# Designing a two-helix face against ribosomal protein eS24

The target is small ribosomal subunit protein eS24 from Candidatus Bathyarchaeota archaeon, possibly a single domain of it. The binder is a small helical protein.

Target sequence: MVEAKIVKEVENPLLKRREILFEVPHPRGHTPSVAEAREAVSALKNAPLEAVYVLSLRSMSGRQSSIGRAHVYLSPDYAKIEPEHVRIANLPPQEKKQRKEELKKRKMEMKAKAVGGKK

Starting binder sequence: QDEVVKAFKTLFKDFVDEIKYLRKLKGGKKLSKKEIREIFRDYKKDRKYLLYLMKKSGLISDKEAKKLKKAAKKAMKALLKKVQ

Predicted structure:
């Protein structure tokens, strides 16, 4: 499990979340995944995983750490305002793949419906 | 409206603070323009989504949203020039 440390934390009462800049050390050069960083922030803030979303995670060239941004909501219900693409990006790889395929299927169905109505 | 403006100002401050932190990690050396633009792009997406949420929630009207969009875009472009 990767470990995160908070660089900066700001409360956003309008959106009922905390906005966090965090750092994840990776001394062996393995950049953590978004899912791994999500778990680390969840543990650090003692918040349910479903209330936490990682917005970005970037590794600086030649560094043994990554810098990320996260939103930690007051509860999982409030976290539903996070953009769908961010929520999908934070899923485990297999679930992410399933959700992306479902979205692709819906888009194909919408296209077929539009063409069928154009008689 | 005051809380909406504050949320946007916080977003702008977060952009600057991330740049400052990354410079600190590099021993005070400047970030490349490419690095800054990649970070800026992320905050630009956040700005657009924040505006969308404020419109959707009814906290601002369509007219207020257009004025805020224009002002926020201008402010972020000025900050981009300042941090480069």
């Amino acid at each position: 499990m990767v470990e995160a440390k908070i660089v900066k934390e700001v409360e956003n009462p309008l959106l009922k979340r905390r906005e966090i800049l965090f750092e994840v050390p990776h001394p062996r050069g393995h950049t953590p995944s978004v899912a791994e960083a999500r778990e680390a922030v969840s543990a650090l803030k003692n918040a349910p995983l479903e209330a936490v979303y990682v917005l970005s995670l970037r590794s600086m060239s030649g560094r043994q750490s990554s810098i990320g941004r996260a939103h930690v909501y007051l509860s999982p219900d409030y976290a539903k305002i996070e953009p769908e693409h961010v929520r999908i990006a934070n899923l485990p790889p297999q679930e992410k793949k399933q959700r992306k395929e479902e979205l692709k299927k819906r888009k194909m169905e919408m296209k077929a419906k539009a063409v069928g109505g154009k008689k | 409206q005051d809380e909406v403006v504050k949320a946007f100002k916080t977003l702008f401050k977060d952009f600057v603070d991330e740049i400052k932190y990354l410079r600190k990690l590099k021993g005070g050396k400047k970030l490349s323009k490419k690095e800054i633009r990649e970070i800026f792009r992320d905050y630009k997406k956040d700005r657009k989504y924040l505006l969308y949420l404020m419109k959707k929630s009814g906290l601002i009207s369509d007219k207020e949203a257009k004025k805020l969009k224009k002002a926020a875009k201008k402010a972020m472009k000025a900050l981009l020039k300042k941090v480069q």

Two binder helices lie against the target. On helix 1, Y21, L22 and L25 pack around target V7, M60 and I67, while D14 and D17 pair with target K8 and E18 pairs with target R58. On helix 2, D42 and D46 form salt bridges with target R58 and R69. Y49 hydrogen-bonds to the backbone of target I81, and L53 and M54 cover target L14, L15 and I81. The site is therefore mixed: greasy patches edged by basic residues, with acidic E19 and E23 nearby.

Everything below, structures and effects alike, is computed from a structural model; it is plausible but has not been tested by measurement. Each variant is compared with the reference, meaning the best design so far.

## 1. L22M

Model says L22M strengthens the predicted interface with the target. L22, on helix 1, packs on target M60 and I67. M22 keeps M60, gives up I67 and reaches target R58. A likely reason is that methionine's long, flexible side chain suits this mixed surface. The variant becomes the reference.

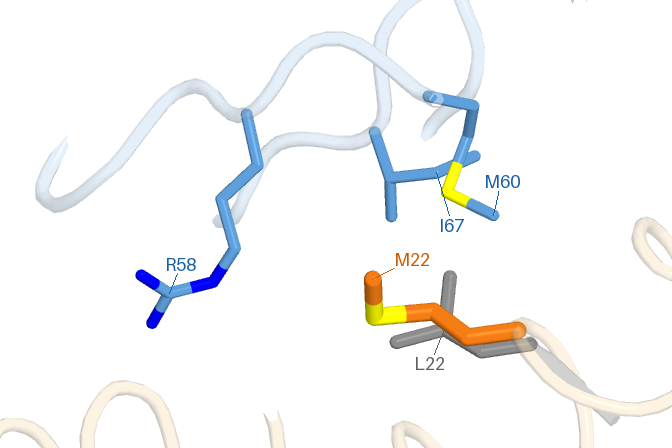
Close-up of L22M, with the old side chain in gray, the new one in orange and target residues R58, M60 and I67 in blue. In every panel, a dashed line is a polar contact in that particular model; the description keeps to bonds found in a majority of the models.

## 2. K13N

Consider K13N. Relative to the reference, the predicted affinity of this binder for the target is neither raised nor lowered. K13 sits on helix 1 with its positive charge close to that of target K8. N13 removes the like charge but hardly reaches K8, so it probably offers little in exchange. The reference stays as it was.

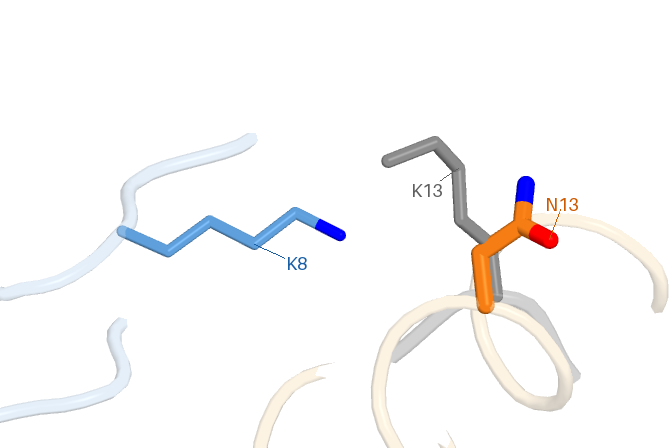
Close-up of K13N beside target residue K8.

## 3. M22Y

Our model estimated that M22Y diminished binding. Y22 returns to target M60 and I67 but loses M22's contact with target R58, and L53 on helix 2 no longer touches target L15. Tyrosine is larger and more rigid than methionine, which may make it a poorer fit here. The reference keeps M22.

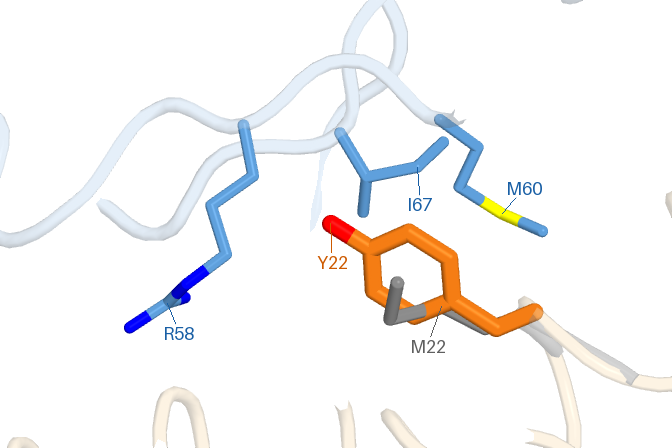
Close-up of M22Y with target residues R58, M60 and I67.

## 4. T10A/D14I/D17A

In the T10A/D14I/D17A variant, predicted recognition of the target is improved over the reference. All three edits are on helix 1. A10 exchanges target V10 for N12, and A17 still packs on K8 without D17's salt bridge. I14 gives up D14's salt bridge with K8, and its like charge near target E19, to pack on K8, E19, I20 and L21.

Elsewhere, A7 gains target L14, K13 gains V10 and F15 gains R69, while Y43 lets go of R69. The broader nonpolar contact at I14 may outweigh the lost charge pairs, though the edits came together and the gain cannot be assigned to one of them. This variant is the new reference.

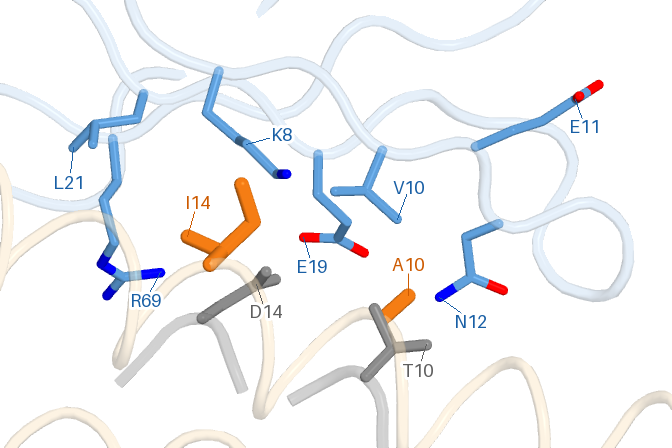
Close-up of D14I and T10A with target residues K8, V10, E11, N12, E19, L21 and R69.

## 5. D46E/Y49H/K67G

The predicted outcome of D46E/Y49H/K67G is no real change in binding to the target. On helix 2, E46 keeps D46's salt bridge with target R69 and adds contacts with L55 and H71, but its charge comes near that of E19. H49 retains Y49's hydrogen bond to the backbone of I81 and its packing on P83. Residue 67, on helix 3, has no steady target contact before or after. Preserving the main polar contacts probably explains the tolerance. The edits are not carried forward.

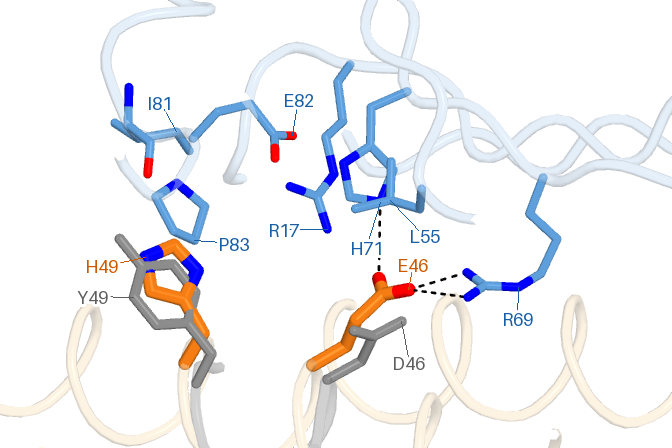
Close-up of D46E and Y49H with target residues R17, L55, R69, H71, I81, E82 and P83.

## 6. K6N/Y21L/F40R

Model says K6N/Y21L/F40R leaves the predicted interface with the target intact. Positions 6 and 40 make no steady target contact with either residue. On helix 1, Y21 packs on target V7, E23 and I67 and hydrogen-bonds to E23. L21 loses E23 but keeps V7 and I67 and adds target L21, so nonpolar packing may make up for the missing polar contact. V4 also loses target L14. The reference is unchanged.

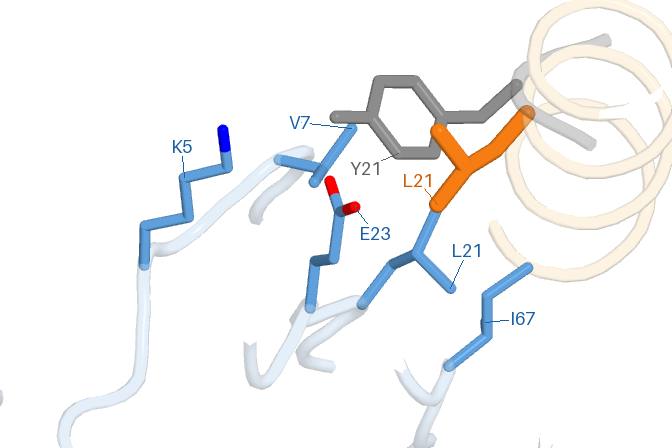
Close-up of Y21L with target residues K5, V7, L21, E23 and I67.

## 7. I14E/F15M/L25M

Consider I14E/F15M/L25M. Relative to the reference, the predicted affinity of this binder for the target is lowered. E14 loses I14's packing on target K8, I20 and L21, and sets its negative charge near E19, although it gains a salt bridge with R69. M15 drops F15's contact with R69. M25 keeps L25's contacts, including the backbone hydrogen bond to R63, and adds E23.

E3, V4 and A7 all come away from target L14. The acid at position 14 is a reasonable suspect, given its acidic neighbor, but this variant does not isolate it. The reference retains I14, F15 and L25.

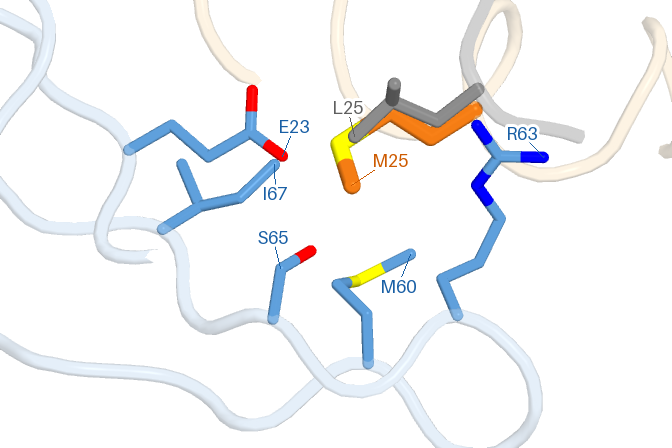
Close-up of L25M with target residues E23, M60, R63, S65 and I67.

## 8. F15M

Our model estimated that F15M did not change binding. On its own, the edit again removes F15's packing on target R69. E18 loses its salt bridge with R69, L59 leaves L14, and D46 comes close to the like charge of E19. The contacts do not explain why these losses cost so little. F15 remains in the reference.

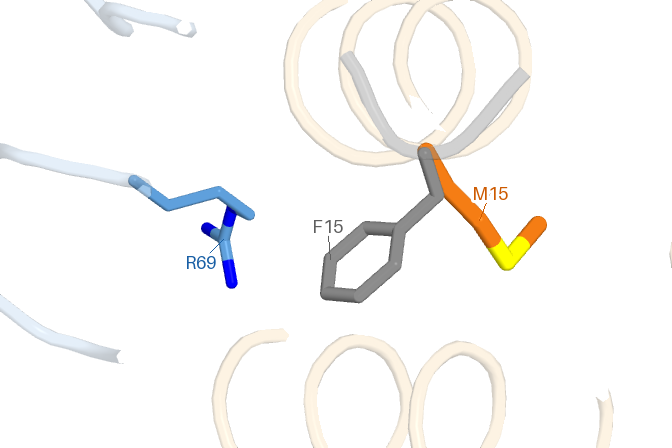
Close-up of F15M beside target residue R69.

## 9. F15Q

In the F15Q variant, predicted recognition of the target is equal to that of the reference. Q15 has no steady target contact, and E18 again loses its salt bridge with R69. L25 also loses its backbone hydrogen bond to R63. In return, Y43 on helix 2 packs on R69 and hydrogen-bonds to it, which may offset part of the loss. The reference stands.

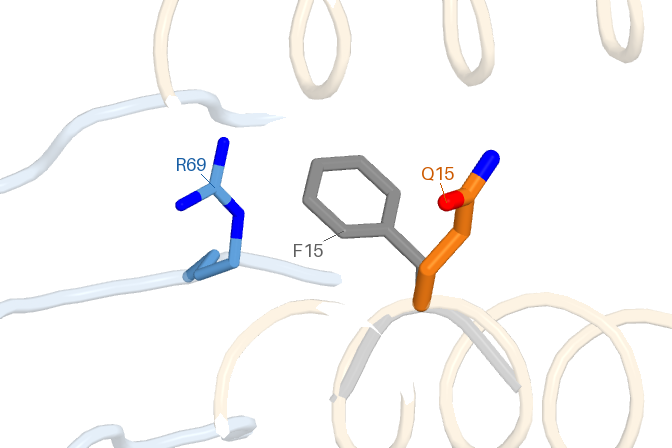
Close-up of F15Q beside target residue R69.

## 10. F15M/A17V/L25V

The predicted outcome of F15M/A17V/L25V is no real change in binding to the target. M15 leaves R69, while V17 keeps A17's contact with K8 and adds target L21. V25 holds on to M60 and R63 but loses I67 and the backbone hydrogen bond to R63.

L11 gains E19, K13 comes near the like charge of K8, K26 loses M60 and L59 loses L14. The extra nonpolar contact at V17 may help balance the smaller side chain at position 25. None of the edits is kept.

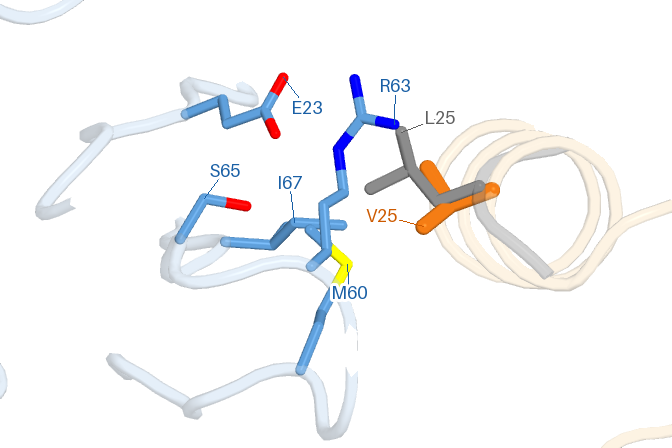
Close-up of L25V with target residues E23, M60, R63, S65 and I67.

## 11. Y43T/D46E/Y49H

Model says Y43T/D46E/Y49H leaves the predicted interface with the target intact. Position 43 has no steady contact in the reference, and T43 makes none. E46 keeps the salt bridge with R69 and adds a hydrogen bond to H71, again near the like charge of E19. H49 preserves Y49's contacts with I81 and P83.

L53 gains L15, whereas V4 loses L14, F15 loses R69 and L25 loses its backbone hydrogen bond to R63. Conserved charge at 46 and polarity at 49 probably matter more than the exact residues. The reference does not change.

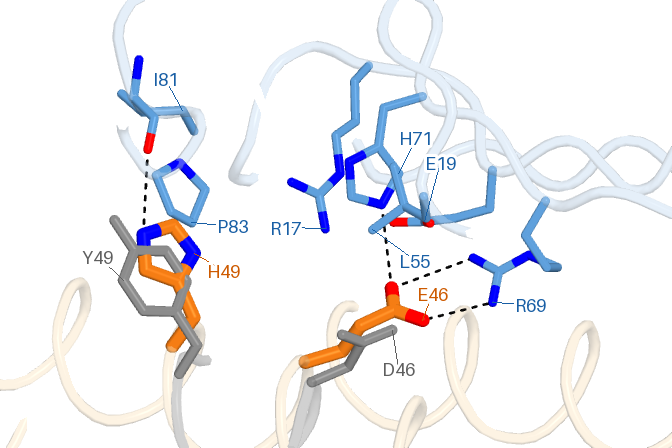
Close-up of D46E and Y49H with target residues R17, E19, L55, R69, H71, I81 and P83.

## 12. F15Q/E38D/Y49H

Consider F15Q/E38D/Y49H. Relative to the reference, the predicted affinity of this binder for the target is neither raised nor lowered. Q15 gives up R69, residue 38 makes only marginal contact with R58 as either acid, and H49 keeps the hydrogen bond to the backbone of I81.

Y43 regains R69 and L11 reaches E19, but E18 loses its salt bridge with R69, and E3 and L59 leave L14. The swaps at 38 and 49 are chemically mild, which fits the small effect. The reference is retained.

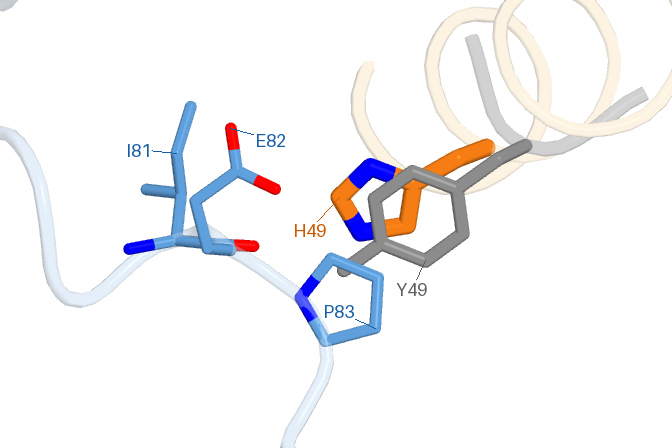
Close-up of Y49H with target residues I81, E82 and P83.

## 13. V4I/A17E/Y21M

Our model estimated that V4I/A17E/Y21M diminished binding. I4 has only a marginal contact with target L14, where V4 packs. E17 still packs on K8, and M21 keeps V7 and I67 but loses E23.

A10 trades N12 for V10, while E3 and L59 leave L14. These contacts do not single out a cause; Y21L also lost E23, without a clear predicted penalty. The reference stays in place.

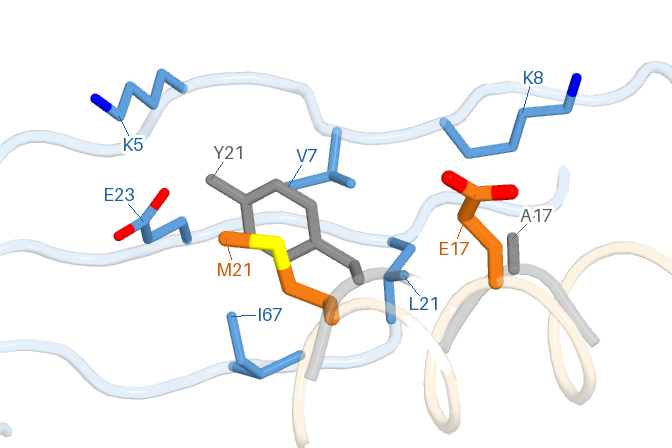
Close-up of Y21M and A17E with target residues K5, V7, K8, L21, E23 and I67.

## 14. K33R

In the K33R variant, predicted recognition of the target is equal to that of the reference. Position 33, on helix 2, has no steady target contact with either residue. The edit also preserves positive charge, so a negligible effect is unsurprising. K33 stays.

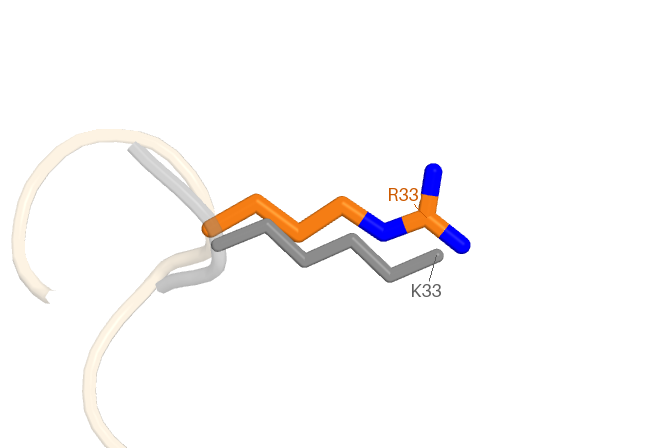
Close-up of K33R, with no target residue near enough to be drawn.

## 15. L25M/D46N/Y49L

The predicted outcome of L25M/D46N/Y49L is a loss of binding to the target. M25 retains only R63, losing M60, I67 and the backbone hydrogen bond. N46 cannot replace D46's salt bridge with R69, and L49 packs on P83 without Y49's hydrogen bond to I81.

A10 exchanges N12 for V10, M22 gains I67, and V4 and F15 lose L14 and R69 respectively. Loss of charge at 46 and polarity at 49 plausibly contributes, but the edits are not separated. The reference is kept.

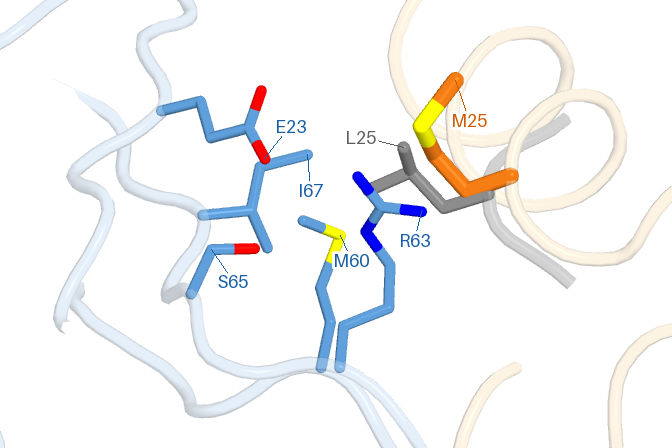
Close-up of L25M with target residues E23, M60, R63, S65 and I67.

## 16. E18Y/M22Y/L25W

Model says E18Y/M22Y/L25W greatly weakens the predicted interface with the target. In the reference, E18 bridges R58 and R69, M22 packs on M60, and L25 packs on M60, R63 and I67. The model cannot place the variant reliably, so its new contacts cannot be read. Removing an acid beside two arginines while adding three bulky aromatics may be too disruptive, with no single edit identified as the cause. The reference remains.

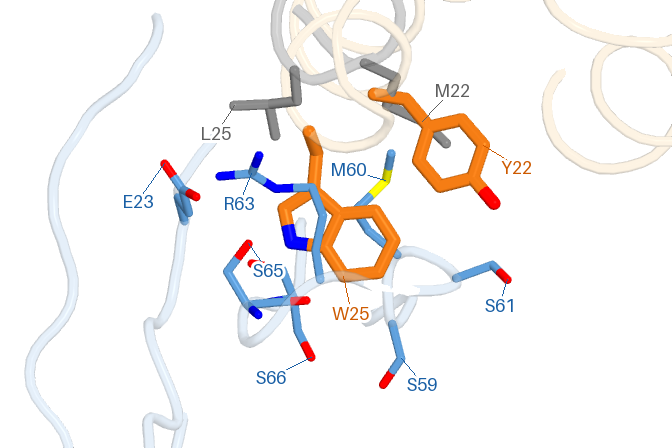
Close-up of L25W and M22Y laid onto the earlier design's pose, with target residues E23, S59, M60, S61, R63, S65 and S66.

## 17. L25F/D46R/Y49I

Consider L25F/D46R/Y49I. Relative to the reference, the predicted affinity of this binder for the target is sharply lowered. Here too the variant has no dependable placement. What is at stake is L25's packing, D46's salt bridge with R69 and Y49's hydrogen bond to the backbone of I81. R46 would put positive charge where the target is already positive, a likely contributor, though the other edits may share the blame. The reference is untouched.

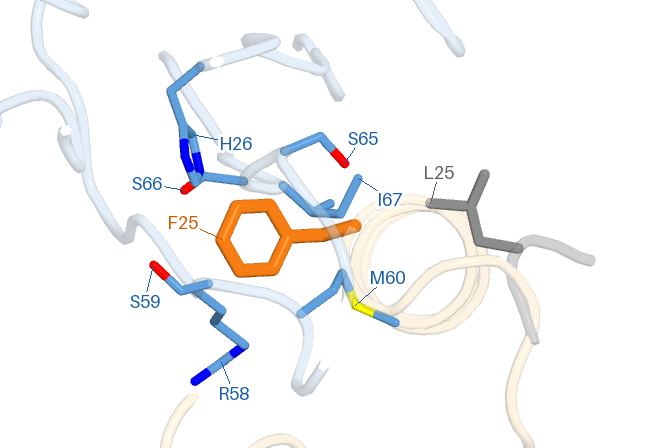
Close-up of L25F laid onto the earlier design's pose, with target residues H26, R58, S59, M60, S65, S66 and I67.

## 18. K13E

Our model estimated that K13E did not change binding. E13 keeps K13's packing on V10 and adds a salt bridge with K8, while A10 loses N12. The new charge pair is chemically sensible, but it may add little at this position. K13 stays in the reference.

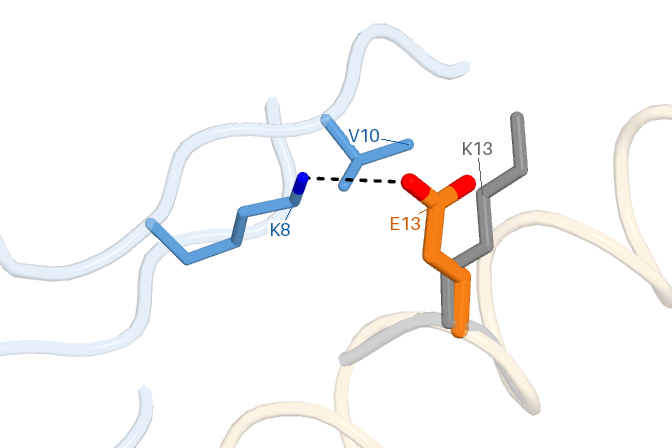
Close-up of K13E with target residues K8 and V10.

## The overall best and what this target wants

The best design overall is the T10A/D14I/D17A variant, which also carries L22M. It is predicted to bind better than the starting design.

Final binder sequence: QDEVVKAFKALFKIFVAEIKYMRKLKGGKKLSKKEIREIFRDYKKDRKYLLYLMKKSGLISDKEAKKLKKAAKKAMKALLKKVQ

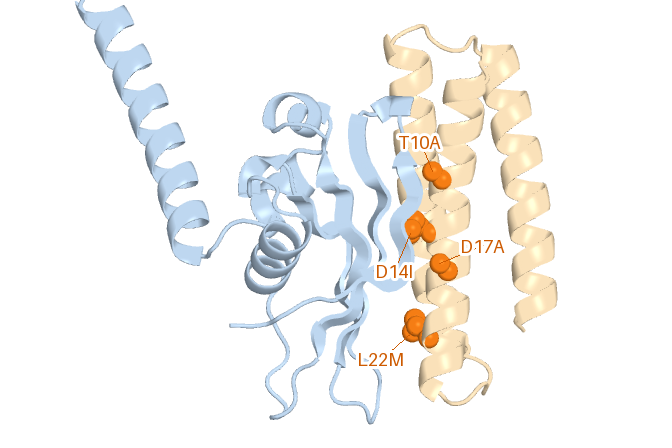
The whole final complex, with the target pale blue, the binder pale orange and side chains that differ from the start shown as orange spheres.

The predictions favor a nonpolar helix 1 face bordered by well-placed acids. At position 22, methionine is preferred to leucine or tyrosine against target M60. Isoleucine at 14 belongs to the favorable combination with A10 and A17, where it covers K8, E19, I20 and L21; glutamate there appears in a weaker variant, but its own effect is not isolated. Position 21 accepts leucine as well as tyrosine, so the hydrogen bond to E23 looks dispensable.

On helix 2, an acid at 46 suits target R69: aspartate and glutamate both serve, while asparagine and arginine appear only in losing combinations. Position 49 seems to want a side chain that can hydrogen-bond to the backbone of I81, as tyrosine and histidine do; leucine and isoleucine also appear only in losing combinations. E18 and D42 complete the acidic contacts with the target's arginines, though D42 is never varied and E18 is changed only alongside other edits.

Position 25 calls for caution. Leucine is the safe choice and valine is tolerated in one combination, while methionine, phenylalanine and tryptophan occur only in weaker variants with other edits. Positions 13 and 15 are permissive, so a new salt bridge at 13 or a lost contact at 15 need not shift the prediction. Above all, the predictions advise against crowding helix 1 with large aromatics or placing positive charge opposite R69.